Edits to a minibinder against a Micromonospora acetyltransferase

The target is a GNAT family acetyltransferase from Micromonospora.

Target sequence: MGVFVVDKPDRPGELAACAVGTIDRRLGGPTNPSGLTGYVYNVVTDPGCRRRGYSRACLEALLEWFAGRGVRKIDLRASADGEPLYRSLGFVAVSGPTMRLNLPPR

Starting binder: MKVYQLELEPGPEGKVILPFSNGKAIWDTKTGELTRSKPKFPPEQEEAISAFERFMKFLDKNLNN

All structures and outcomes here are model predictions, untested by experiment.

The first variant is P10L. Predicted verdict: an improved binder. P10, on the binder's first strand, has no stable contact, whereas leucine packs against target M1, probably thanks to its longer nonpolar side chain. The edit enters the parent sequence, the best design so far.

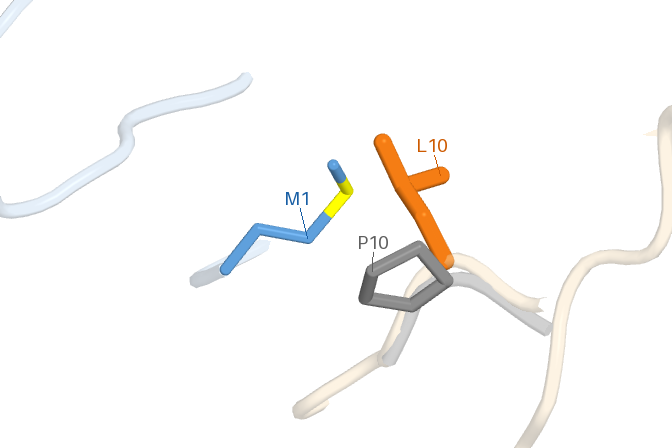
P10L beside target M1, with the old side chain gray, the new one orange and target residues blue. In every panel, a dashed line is a polar contact in that particular model; some don't hold up in repeat predictions, and the text doesn't count them.

E7Q+F55L+L59F is predicted to be unfavorable. On the binder's strand, glutamine gives up E7's salt bridge to target R69 and hydrogen bond to target W65. On the helix, L55 loses target V5, C18 and V20, though it gains L15. F59 reaches target C18 and V20, apparently without making up for the losses. The parent sequence stays.

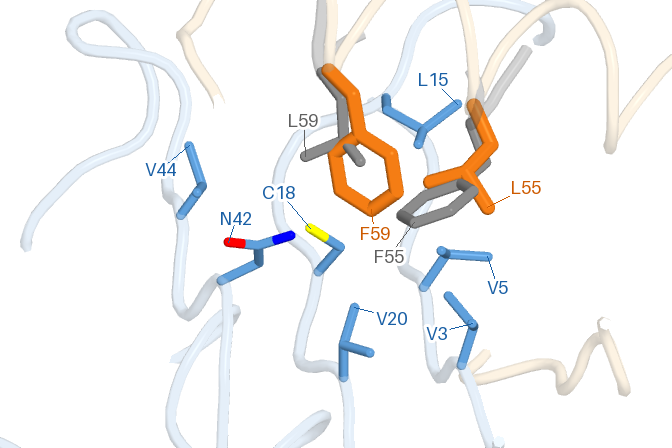
F55L and L59F with target V3, V5, L15, C18, V20, N42 and V44.

K2R+F55L+F58T+L59V looks like a large step backward in the model, which cannot place it reliably. In the parent sequence, F55 covers target V3, V5, C18 and V20, while F58 covers the stretch from L15 to C18, plus V44 and D46. Shrinking both rings plausibly removes too much hydrophobic packing.

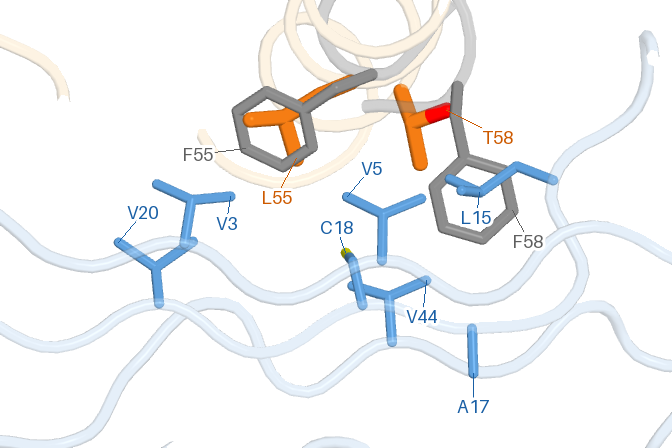
F55L and F58T with target V3, V5, L15, A17, C18, V20 and V44.

G32K+F55Y+N62L is predicted to bind more strongly than the parent sequence, and replaces it. Y55 keeps the ring's contacts and adds target L15. L62 meets target V44 as asparagine did, but is a better chemical match for valine. K32 makes no lasting contact, and L10 loses its hold on target M1. No single edit can be credited.

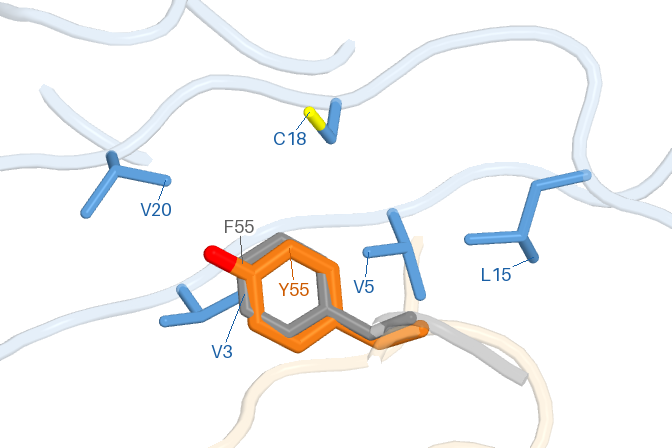
F55Y with target V3, V5, L15, C18 and V20.

For M1P+I26V+Y55F, the computed verdict is an equivalent binder, so the parent sequence stands. At the binder's N-terminus, proline keeps target V6 and Y54 but loses A57. Position 26 stays off the interface. F55 touches the same residues as Y55, suggesting that the ring matters more than the hydroxyl.

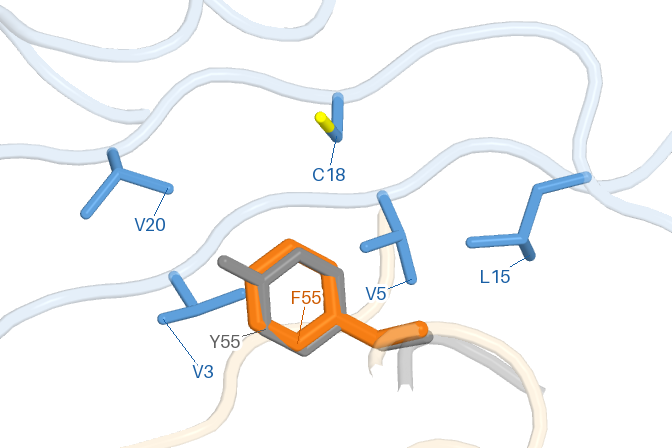
Y55F with target V3, V5, L15, C18 and V20.

V3F+Y4M+E7P is predicted to be strongly unfavorable, with no dependable bound structure. Binder V3 normally nestles among target F4, V6, A57 and A61, where phenylalanine may not fit. Proline also removes E7's charge and a backbone NH from the binder strand that pairs with the target's N-terminal strand. Either change could be responsible.

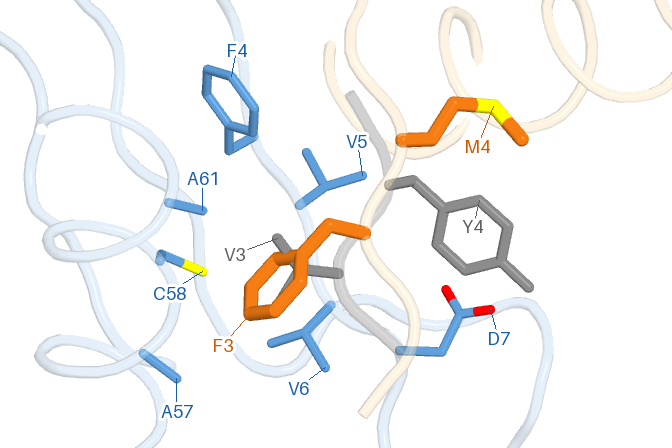
V3F and Y4M with target F4, V5, V6, D7, A57, C58 and A61.

T35S looks like a wash in the prediction and is not kept. Neither residue, on the binder's fourth strand, has a stable target contact, so losing a methyl group probably matters little.

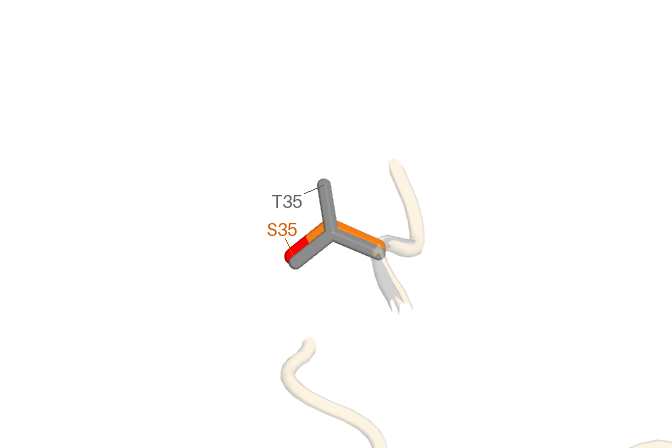
T35S, with no target residue close enough to draw.

V3M+Y55V+F58R is expected to bind more weakly than the parent sequence. Binder M3 keeps valine's contacts and adds target C58. On the helix, however, V55 retains only target V5, and R58 only target L15. A small residue and a charged one are likely poor replacements for rings on this nonpolar surface.

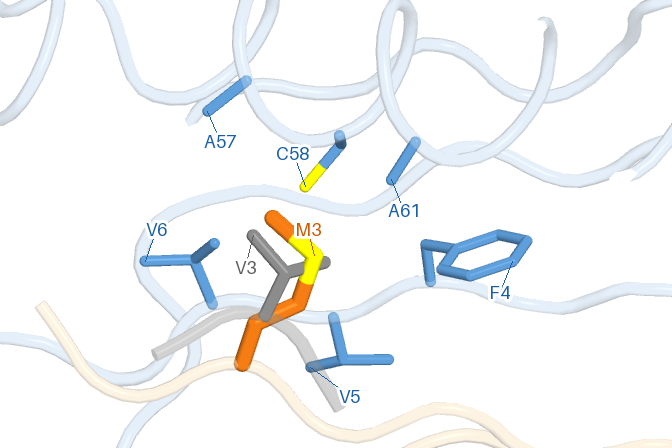
V3M with target F4, V5, V6, A57, C58 and A61.

For E7P+R54L+F58S, the predicted verdict is an impaired binder. P7 loses target W65 and R69, and L54 loses the salt bridge to target D7. S58 hydrogen-bonds to the backbone of target L15 but gives up C18 and V44. The binder shifts, and its L8 comes away from target M1 and V3, so the damage appears to spread beyond the edited sites.

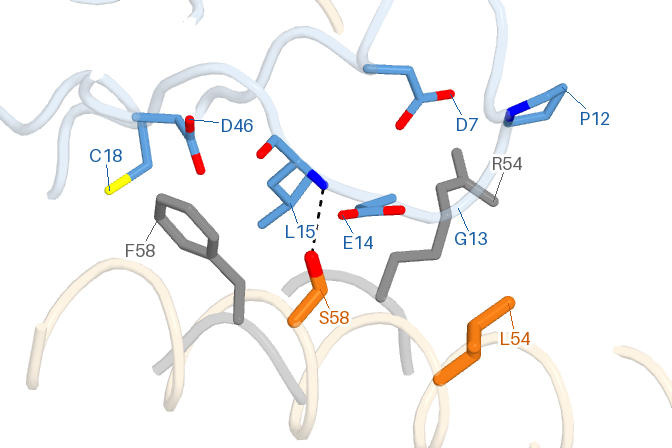
F58S and R54L with target D7, P12, G13, E14, L15, C18 and D46.

Y4L+E7D+L8R is computed to be very unfavorable, leaving the binding arrangement uncertain. All these edits lie on the pairing strand, where binder Y4 and L8 make backbone hydrogen bonds to target V5 and M1. Aspartate may be too short to reach target R69, and arginine puts a charge where leucine packed against target M1 and V3.

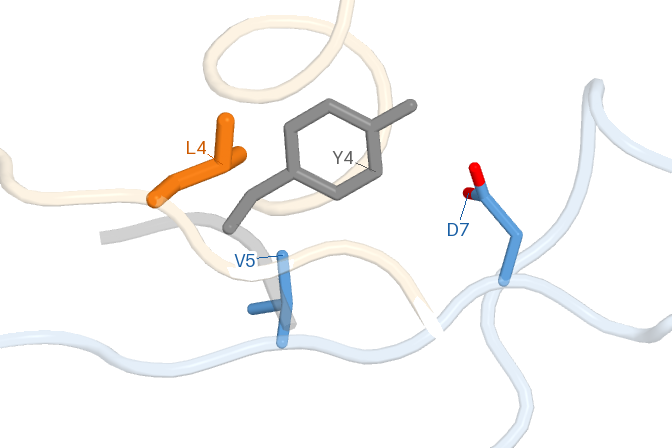
Y4L laid onto the earlier design's pose, with target V5 and D7.

A51L comes out about even in the model and is not adopted. Leucine reaches from the helix to target V5, which alanine does not, but binder Y4 stops packing on that valine and binder L6 stops packing on target V3. The gains and losses may cancel.

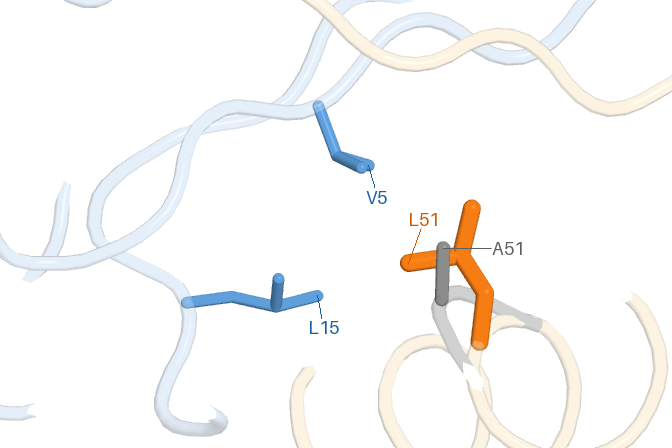
A51L with target V5 and L15.

V3P+L8Y+L62F is predicted to bind far more weakly than the parent sequence. Binder P3 trades target F4 for C58. Y8 still packs on target M1 and V3 but loses the backbone hydrogen bond to M1. F62 extends beyond target V44 to D46 and P47, while the salt bridges from binder E7 and R54 both disappear. Losing these polar links plausibly outweighs the extra packing.

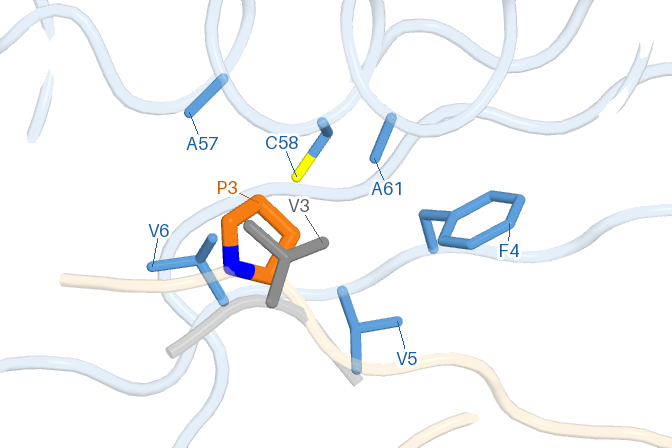
V3P with target F4, V5, V6, A57, C58 and A61.

For L6I+L8F+Y55F, the modelled verdict is a severely impaired binder. The contacts do not explain this: all are retained, and I6 even adds target V5. Since Y55F was tolerated in an earlier combination, suspicion falls on the strand edits, without distinguishing between them.

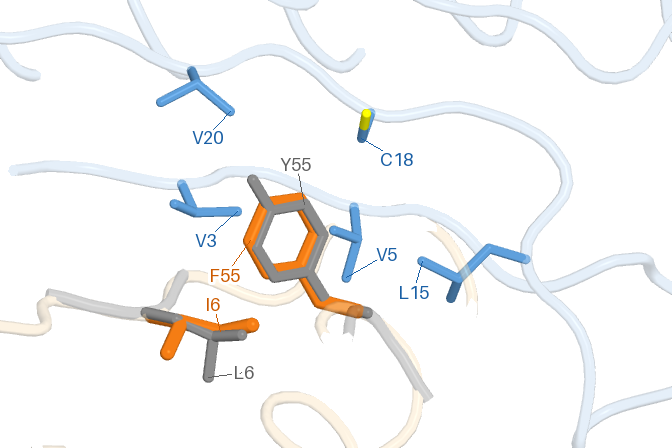
Y55F and L6I with target V3, V5, L15, C18 and V20.

Y4N+Y55D+L62I is predicted to be highly unfavorable. N4 keeps its backbone bond to target V5 but no longer packs against it, and I62 still meets target V44. D55 loses target V3, L15, C18 and V20, keeping only V5. A short, charged side chain on this hydrophobic patch is the likeliest cause.

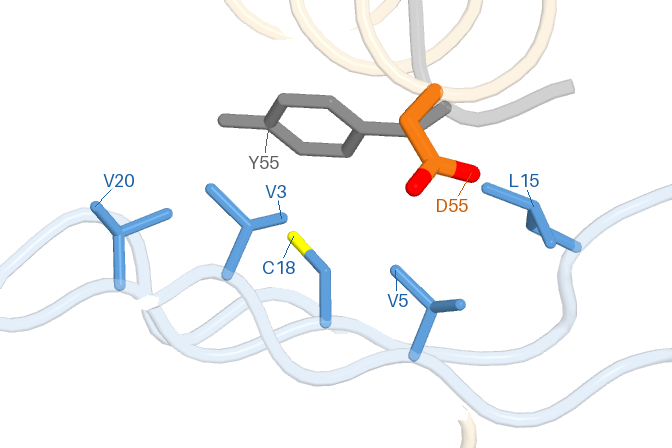
Y55D with target V3, V5, L15, C18 and V20.

K40S+A51L+Y55F looks like an improvement in the model and becomes the parent sequence. L51 again packs on target V5, F55 keeps its neighbors except target L15, and S40 sits in a loop without steady target contact. The contacts closely resemble those of A51L alone, which was neutral, so they leave the gain unexplained.

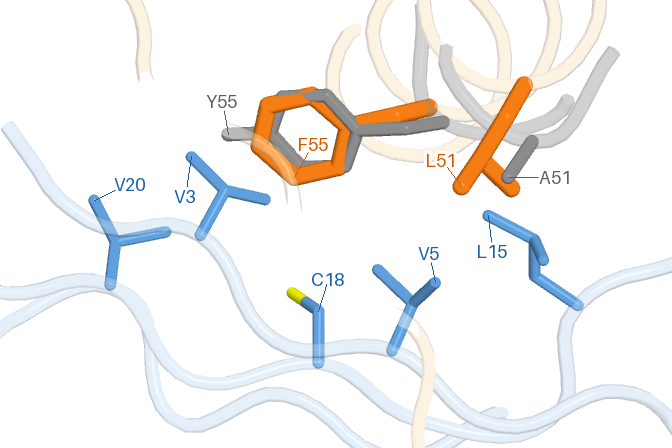
Y55F and A51L with target V3, V5, L15, C18 and V20.

M1L+L8E+F55Y is expected to be a much weaker binder than the parent sequence. Binder L1 loses target A57, while E8 and Y55 keep their predecessors' contacts. Tyrosine has been tolerated at 55 before, so a likelier culprit is glutamate's charge against nonpolar target M1 and V3.

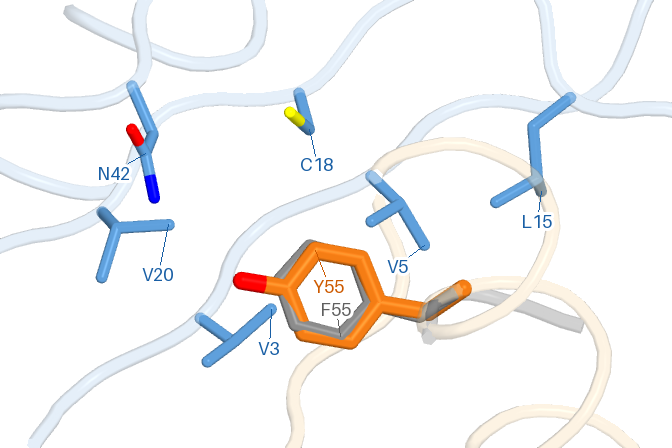
F55Y with target V3, V5, L15, C18, V20 and N42.

For M1P+Y4K+Q5Y+P19K, the predicted verdict is an improved binder, and the edits are kept. P1 holds target V6, Y54 and A57. K4 preserves the backbone bond to target V5 and adds a salt bridge to target D7. Y5 packs on target F4 and W65, taking over the W65 hydrogen bond from binder E7. K19 has no stable contact. The new charge pair and aromatic packing are plausible contributors, though neither is tested alone.

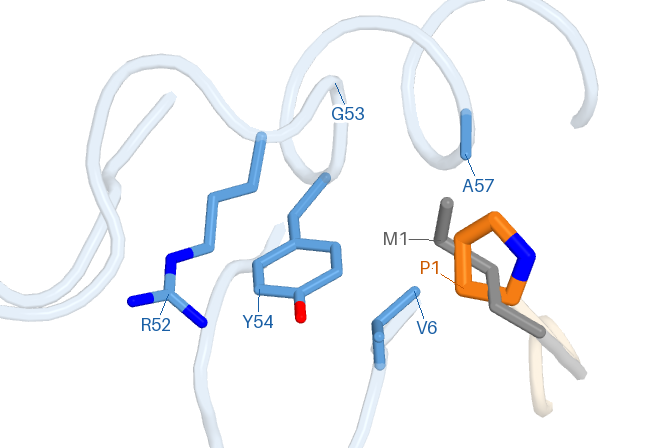
M1P with target V6, R52, G53, Y54 and A57.

This variant is the best overall, with a confidently modelled interface, and is predicted to be far better than the start. It carries M1P+Y4K+Q5Y+P10L+P19K+G32K+K40S+A51L+N62L, with position 55 back at phenylalanine.

Final binder: PKVKYLELELGPEGKVILKFSNGKAIWDTKTKELTRSKPSFPPEQEEAISLFERFMKFLDKLLNN

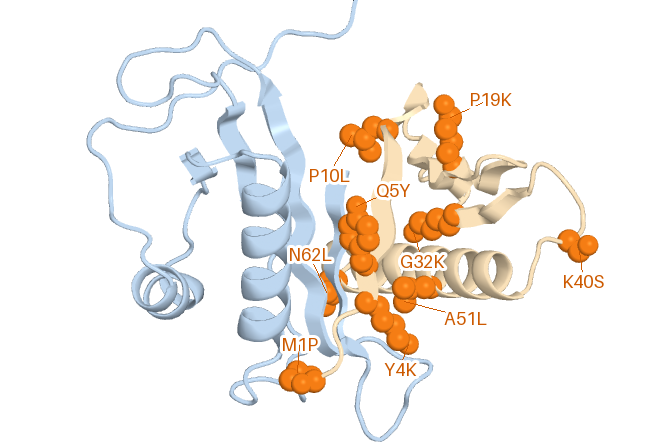
The final complex, with the target pale blue, the binder pale orange and side chains that differ from the start as orange spheres.

The predictions favor a binder that pairs a strand with the target's N-terminal strand and lays a helix over the neighboring hydrophobic surface. Along the strand, binder positions 4, 6 and 8 make backbone bonds to target V5, V3 and M1. The preferred side chains are valine at 3, leucine at 6, 8 and 10, and tyrosine at 5 against target F4 and W65. Methionine or proline serves at 1.

On the helix, the predictions favor phenylalanine or tyrosine at 55, over target V3, C18 and V20, and phenylalanine at 58, over target L15, C18 and V44. Leucines at 51, 59 and 62 fill out this face. Complementary charges complete the interface, with binder K4 and R54 facing target D7 and binder E7 facing target R69.

They disfavor smaller or charged replacements at 55 and 58, aromatic or charged residues at 8, and replacing E7. Those warnings come from combined edits, so they are patterns rather than isolated effects.